Side-chain swaps in a minibinder against a putative restriction endonuclease

The target was a putative restriction endonuclease from Methylobacter tundripaludum.

Target sequence: MRAVSIGLKVKIKRGNDVRFYYPDVQVACEEEADRYYNEHPCLIVEVLSDSTQRIDRTEKLMAYQTIECLQEYVLLSQDSPYLEVYRRRTAWQRESFSEKQSVTLESIDLTLAVEALYS

Starting binder: MTFEEVLKEQVDMALEMVEEEEEEDEEYEEDYDPEYSEEMIERKARRLRRMFRFLYLIYESQYKPFSDEESKDEFIELADEMIQKFLERYENQ

Modelled complex:
């Protein structure tokens, strides 16, 4: 069973450099040894804000790609039915989905209608 | 741990995260505007709403759908109640 967390930090190691990020939602597809951070998320979701959307699409996208087990990264609009999915399978190409569309998050076997997130 | 207990734990973590972000913003603000601050709080509530809707969809998919519709309604009501309590906490700042 996948562990879902809000507000739990993600630890990213790159050689001697260690960084912590706080994704809005994350799913661990493997059991984690530490309750205070996740090293093995398979899915990360960020809700876009005016102040963070550039960082979400640049710095965070690049940092999260280094997590070997991460399969998908999702960016959600706050107010209107819109989301973007970036997947390891597609070499992190942007896939955009809007109000009348559905998307499958392969990492967790979830098919969702974009509108369901805004109802 | 019951499903309700899991939900409450996730809500508490989300509220703590949002509060930490607000404290950082206050350190860097030079021009404080009460109406602007109220709007920022409403934006954070909308962010929480998106997070909880996503959380709901994930839990629904991982657990077989709630054993009945009553359990589903209880989850949605609890999430909405927690968002309302968040809003009320910041009305008295």
């Amino acid at each position: 069973m996948r562990a879902v967390s809000i507000g739990l930090k993600v630890k990213i190691k790159r050689g001697n450099d260690v960084r912590f990020y706080y994704p809005d939602v994350q799913v661990a597809c493997e059991e984690e040894a530490d309750r205070y951070y996740n090293e093995h998320p398979c899915l990360i979701v960020e809700v876009l804000s005016d102040s963070t959307q550039r960082i979400d699409r640049t710095e965070k996208l690049m940092a999260y790609q280094t997590i070997e087990c991460l399969q998908e990264y999702v960016l959600l609009s706050q107010d209107s039915p819109y989301l973007e999915v970036y997947r390891r399978r597609t070499a992190w190409q942007r896939e955009s989905f809007s109000e009348k569309q559905s998307v499958t998050l392969e990492s967790i076997d979830l098919t969702l209608a974009v509108e369901a997130l805004y109802s | 741990m019951t499903f309700e207990e899991v939900l409450k734990e996730q809500v508490d973590m989300a509220l703590e995260m949002v509060e930490e972000e607000e404290e950082e913003d206050e350190e860097y603000e030079e021009d404080y505007d009460p109406e602007y601050s109220e709007e920022m709080i409403e934006r954070k509530a909308r962010r929480l709403r998106r997070m909880f809707r996503f959380l709901y969809l994930i839990y629904e998919s991982q657990y077989k759908p709630f054993s009945d519709e009553e359990s589903k309604d209880e989850f949605i009501e609890l999430a909405d109640e927690m968002i309302q309590k968040f809003l009320e906490r910041y009305e008295n700042q």

All structures and effects described here were computed predictions, with nothing measured in the lab.

1. M51I, in the binder's second helix, left predicted binding unchanged from the starting design. Methionine had touched target I6, D24 and V25, while the shorter, branched isoleucine reached only D24. Binder M17 picked up a contact with I6, which may have offset the loss. The starting design remained the running best.

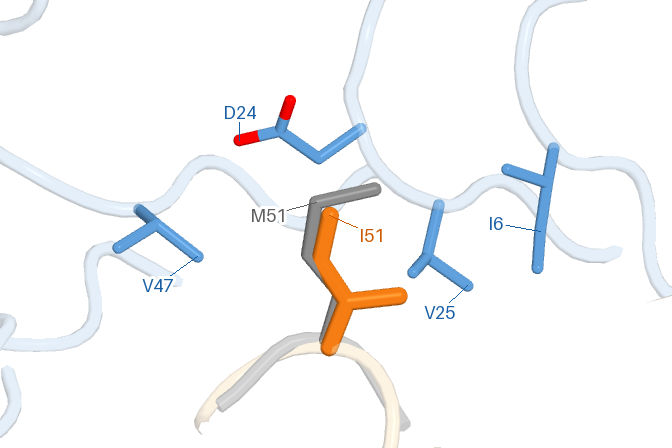
M51I beside target I6, D24, V25 and V47, with the old side chain gray, the new one orange and target residues blue. In every panel, a dashed line is a polar contact in that particular model; only those that persist from model to model count as bonds in the text.

2. Predicted binding was also unchanged by R50Q, one residue earlier. Arginine had lain against target V47, Q78 and Y118 and hydrogen-bonded to the Q78 and L117 backbones. Glutamine stayed against V47 and Q78 and bonded to the S77 backbone instead, so arginine's particular bonds appeared dispensable. The swap was dropped.

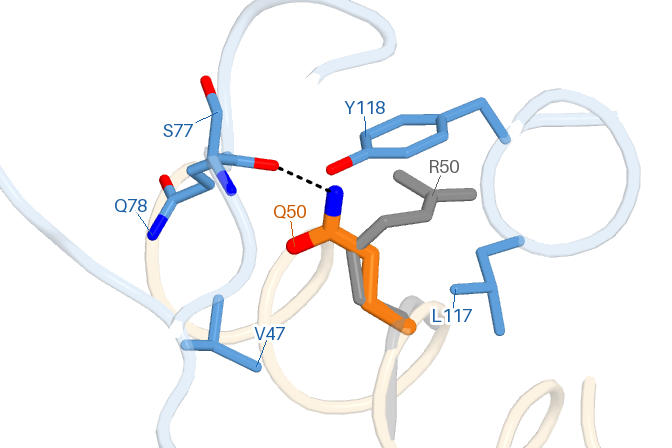
R50Q among target V47, S77, Q78, L117 and Y118.

3. L57I, further along helix 2, made no real difference to predicted binding. Isoleucine preserved leucine's contacts with target L112, A116 and L117 and added L110, while binder F54 lost touch with L112. This looked like an even trade of hydrophobic contacts, and leucine stayed.

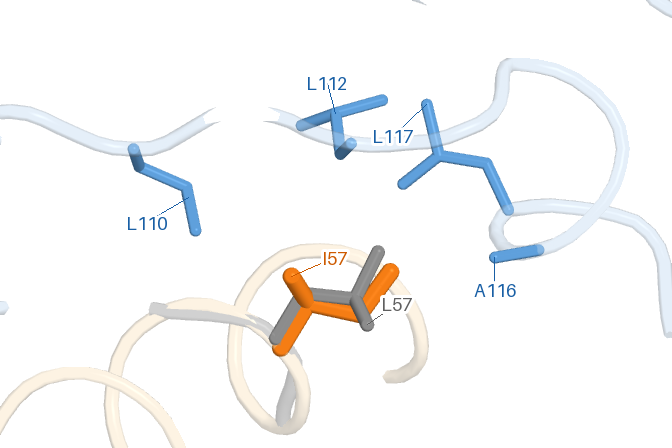
L57I with target L110, L112, A116 and L117.

4. Together, the helix 2 swaps R47K and S61H improved predicted binding. Lysine maintained arginine's salt bridge to target D24 and its contact with target V47. Serine had only grazed target L110, whereas histidine rested against it and hydrogen-bonded to the I108 and D109 backbones. Binder Q62 also gained a bond to the backbone of target R2. Histidine's longer reach offered a plausible explanation, but neither swap was tested alone, so the credit belonged to the pair. Both entered the running best.

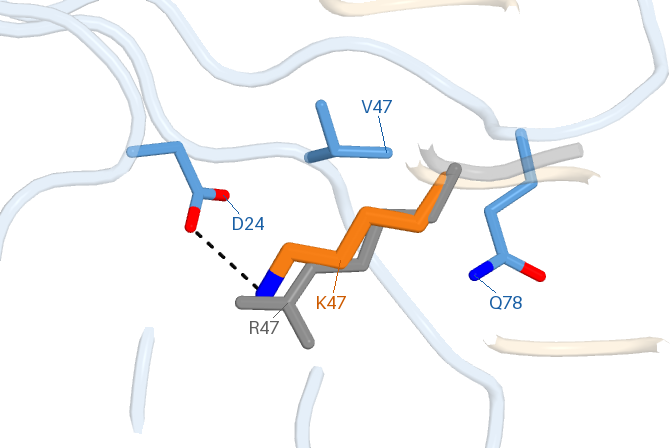
R47K near target D24, V47 and Q78.

5. With L55M in helix 2, predicted binding held level with the new running best. Leucine had touched target V4 and I6, and methionine retained only I6. Binder I58 gained contacts with target V4 and I108, possibly compensating. The swap was not kept.

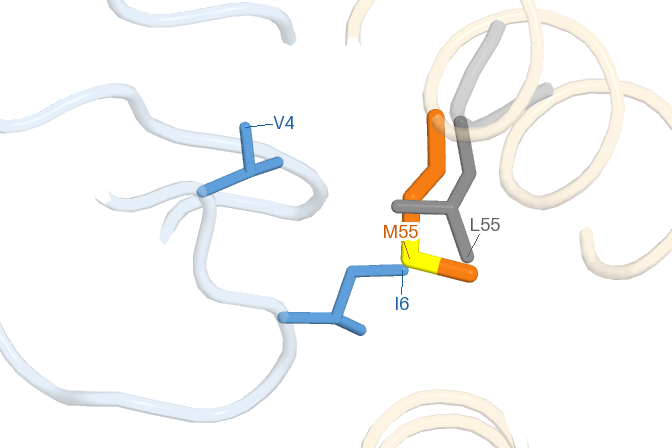
L55M next to target V4 and I6.

6. The helix 2 variant R53L showed unchanged predicted binding and was set aside. Leucine stayed against target L117 and added Y118, but could not reproduce arginine's hydrogen bond to the S119 backbone. Binder R49 took over that bond, which may have cushioned the change.

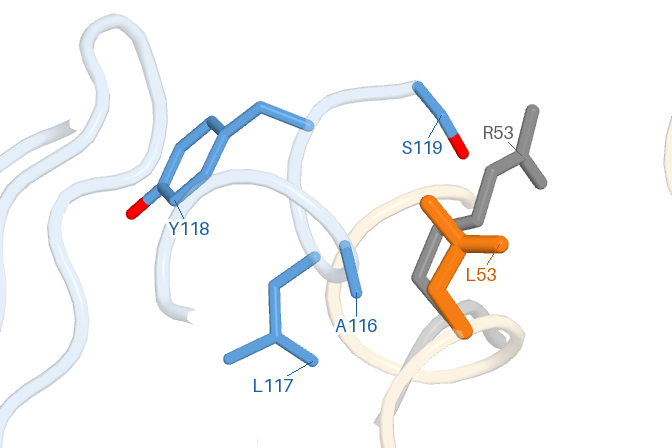
R53L alongside target A116, L117, Y118 and S119.

7. L57Y neither improved nor reduced predicted binding. Tyrosine touched target L112 and A116, as leucine had, but missed L117. The position seemed to have room for an aromatic ring without profiting from it, and the running best kept leucine.

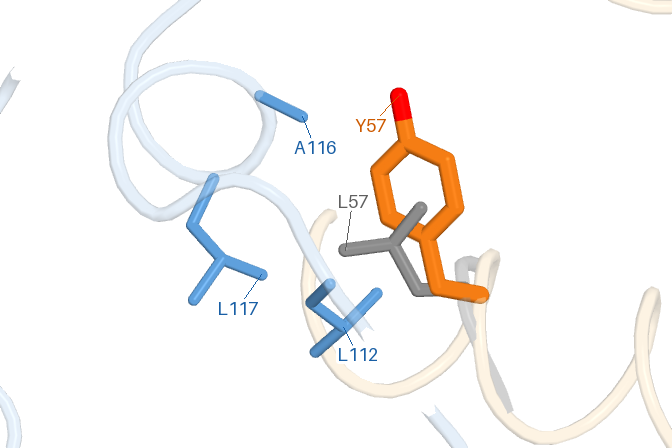
L57Y with target L112, A116 and L117.

8. E24Q, in a binder loop, left predicted binding where it was. Neither glutamate nor glutamine made a lasting contact with the target, so removing the negative charge presumably mattered little there. The swap was discarded.

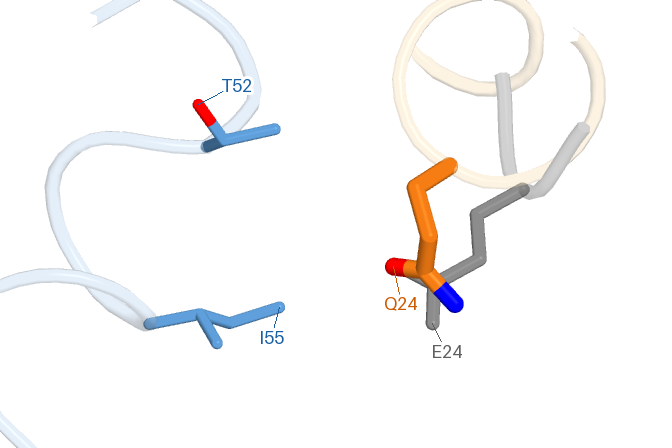
Binder swap E24Q, shown with target T52 and I55.

9. Predicted binding stayed about the same with Y63N in helix 2. In the running best, tyrosine had no consistent partner on the target, and the smaller asparagine only brushed target M1. There was apparently little to lose, and tyrosine remained.

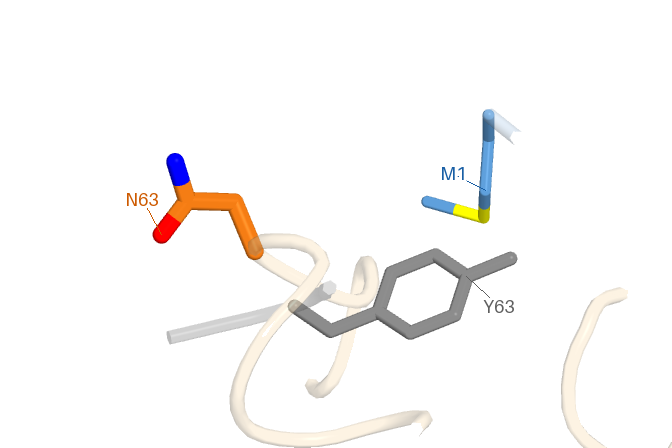
Y63N near target M1.

10. E24D had no appreciable effect on predicted binding and was not carried forward. Aspartate kept the charge on a shorter side chain and, like glutamate, formed no stable contact with the target. Taken with E24Q, this suggested that the binder's position 24 lay outside the working interface.

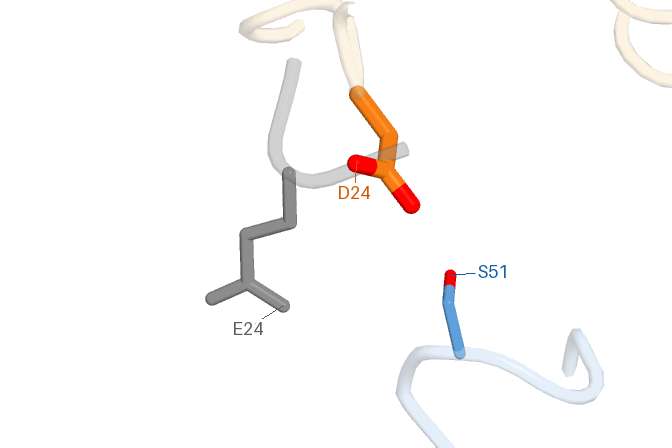
Binder swap E24D with target S51, the old binder overlaid on the new pose.

11. R50I gave unchanged predicted binding. Isoleucine gave up arginine's backbone hydrogen bonds, kept the contacts with target V47, Q78 and Y118, and added L76. Binder R46 meanwhile formed a hydrogen bond to Q78. A nonpolar side chain seemed acceptable on this largely hydrophobic patch, but the running best stood.

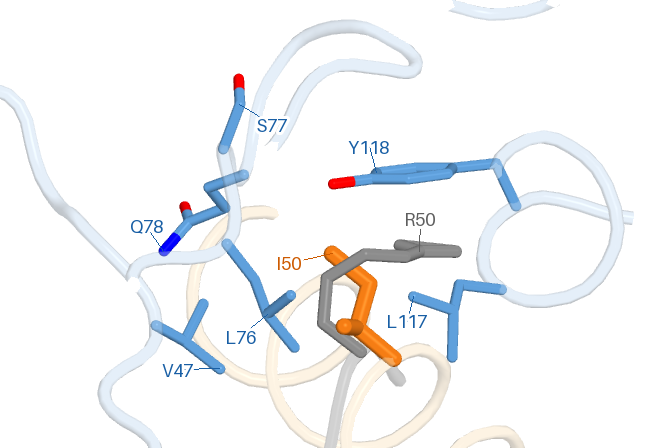
R50I among target V47, L76, S77, Q78, L117 and Y118.

12. After R43W in helix 2, predicted binding was essentially the same. A backbone hydrogen bond linking this position to target Q78 disappeared, and tryptophan leaned on target S49. Binder R46 bonded to Q78 instead, perhaps evening things out. The swap was not adopted.

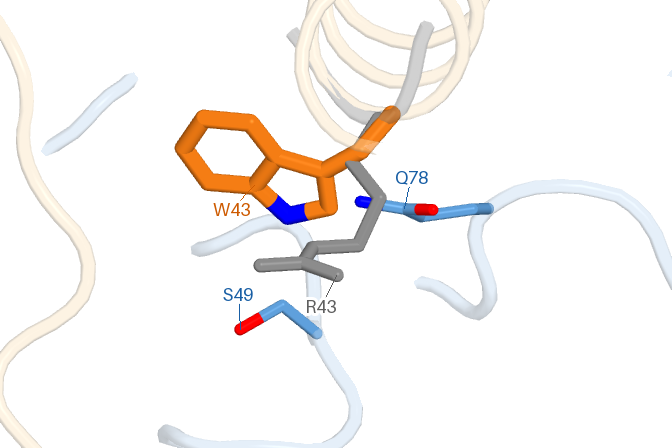
R43W with target S49 and Q78.

13. R50V improved predicted binding and joined the running best. Valine sat against target L76, Q78 and Y118, losing arginine's backbone bonds and its contact with target V47. Elsewhere, binder Q10 gained a contact with target I6. Hydrophobicity alone could not explain the gain, since isoleucine had also reached L76 without benefit. The smaller valine may have fitted more comfortably, though the contacts did not establish that.

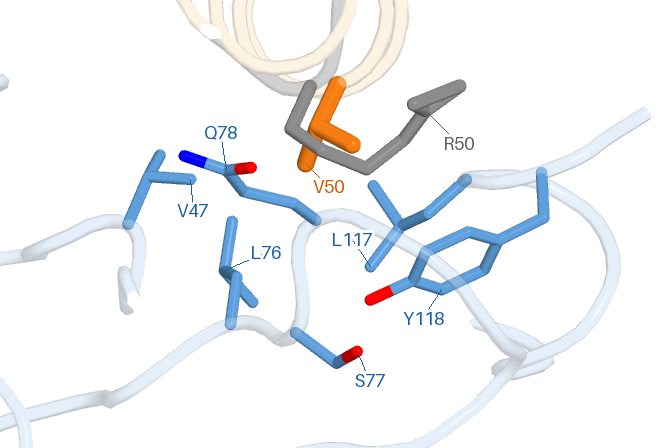
R50V among target V47, L76, S77, Q78, L117 and Y118.

14. Predicted binding improved again with M51L, which was carried forward. By this stage methionine lay only against the charged target D24, whereas leucine met the nonpolar target V47, the residue that position 50 had just vacated. That was plausibly a better match for a hydrocarbon side chain. Isoleucine had stayed by D24 and gained nothing, although it was tested while binder R50 was still present.

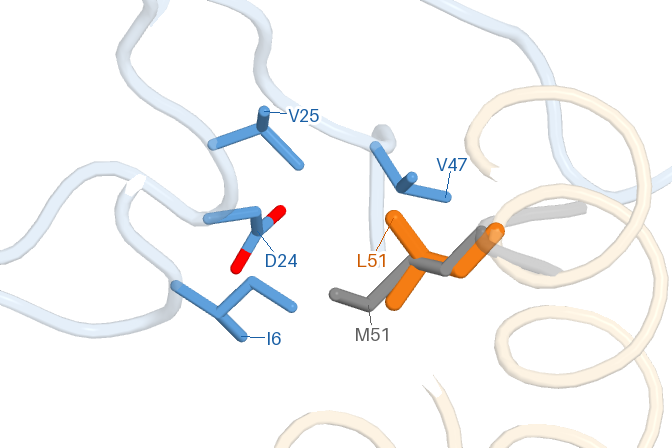
M51L beside target I6, D24, V25 and V47.

15. Combining E35Q in a loop with F54M in helix 2 reduced predicted binding, and both were dropped. Binder position 35 had no persistent target contact before or after. Phenylalanine had nestled among target V45, L76, L105 and L117, and methionine failed to reach L105. Losing the broad ring from this hydrophobic cluster was the likelier cause, but the variant did not separate the swaps.

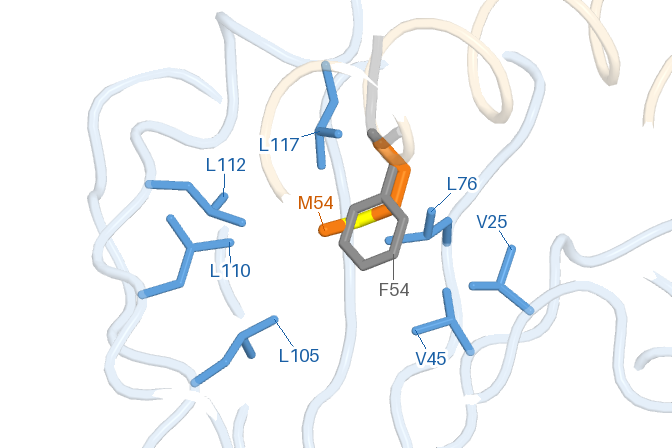
F54M among target V25, V45, L76, L105, L110, L112 and L117.

16. L55M, tried on the updated running best, reduced predicted binding and was rejected. Leucine and methionine both touched target I6, and binder F54 even gained target V25, so the contacts did not explain the decline. The same swap had been neutral in variant 5, suggesting that its effect depended on the intervening changes at binder positions 50 and 51.

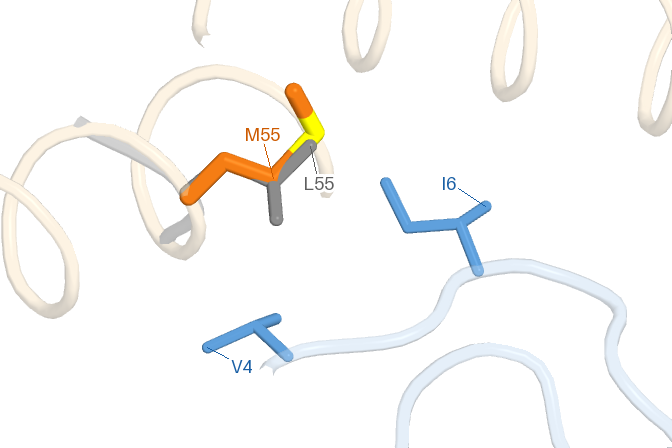
L55M with target V4 and I6.

17. M17I, in helix 1, sharply reduced predicted binding. Methionine had stretched across target I6, G7 and D24. Isoleucine fell short of D24, and binder Q10 lost its contact with I6. Branching close to the backbone may have disturbed how the helix lay on the target, where the long, flexible methionine could adapt. Methionine was retained.

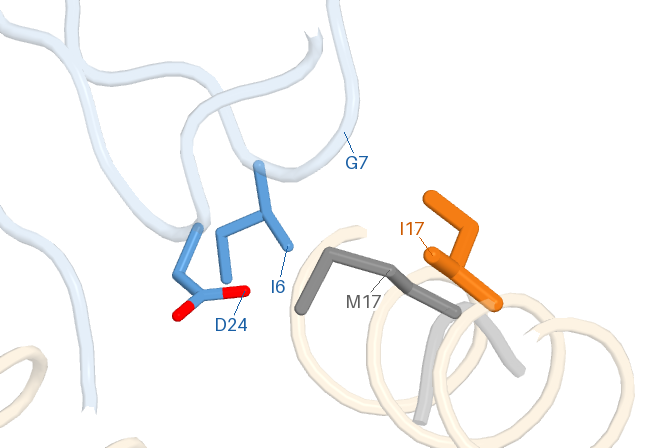
M17I beside target I6, G7 and D24.

18. With R53M, predicted binding improved, giving a new running best. Methionine kept the contact with target L117 and gave up the bond to the S119 backbone, while binder L57 gained a contact with target A116. A flexible, uncharged chain may have suited this nonpolar surface. Leucine had brought no gain here in an earlier background, so shape or context probably mattered beyond simply removing the charge.

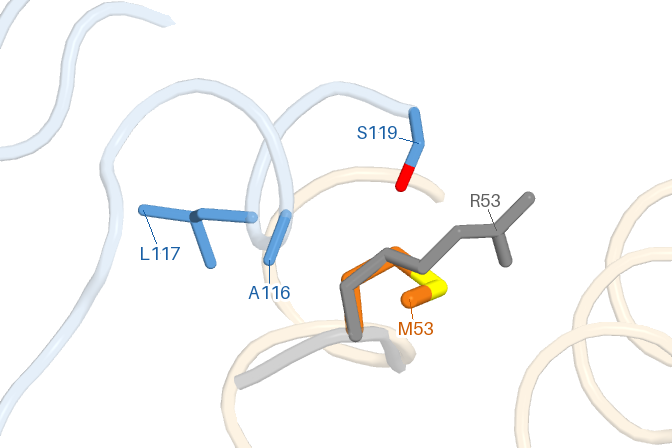
R53M alongside target A116, L117 and S119.

The best design overall was variant 18, which carried R47K, R50V, M51L, R53M and S61H. Its predicted binding was greatly improved over the start, and its interface was modelled with confidence.

Final binder: MTFEEVLKEQVDMALEMVEEEEEEDEEYEEDYDPEYSEEMIERKARKLRVLFMFLYLIYEHQYKPFSDEESKDEFIELADEMIQKFLERYENQ

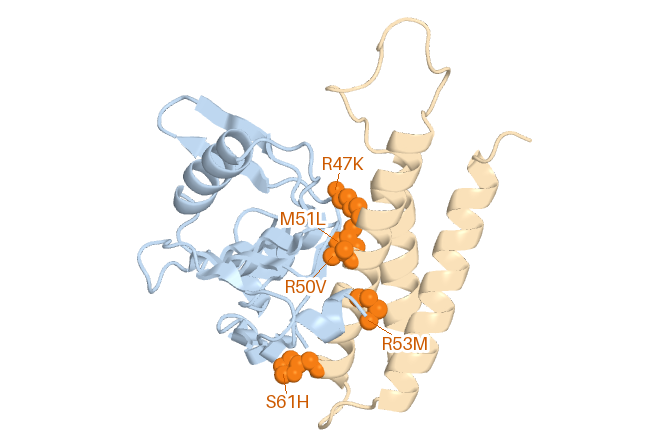
The whole final complex, with the target pale blue, the binder pale orange and side chains that differ from the start as orange spheres.

For this target, the predictions favored a largely nonpolar face on binder helix 2. That meant a compact valine at 50 against target L76 and Y118, leucine at 51 against target V47, and methionine at 53 against target L117. Binder F54 occupied the cluster around target V45, L76 and L105, while position 57 accepted leucine, isoleucine or tyrosine. Around target I6, the preferred binder residues were L55 and the long, unbranched M17 of helix 1.

Polar contacts bordered this face in the favored design. Binder K47 and R46 formed salt bridges with target D24 and D79, respectively, and binder H61, introduced together with K47, bonded to the backbone of target I108 and D109. The swaps tried at binder positions 24, 43 and 63 offered nothing. The predictions argued against isoleucine at 17 above all, and also against F54M paired with E35Q, and against methionine at 55 once V50 and L51 were in place.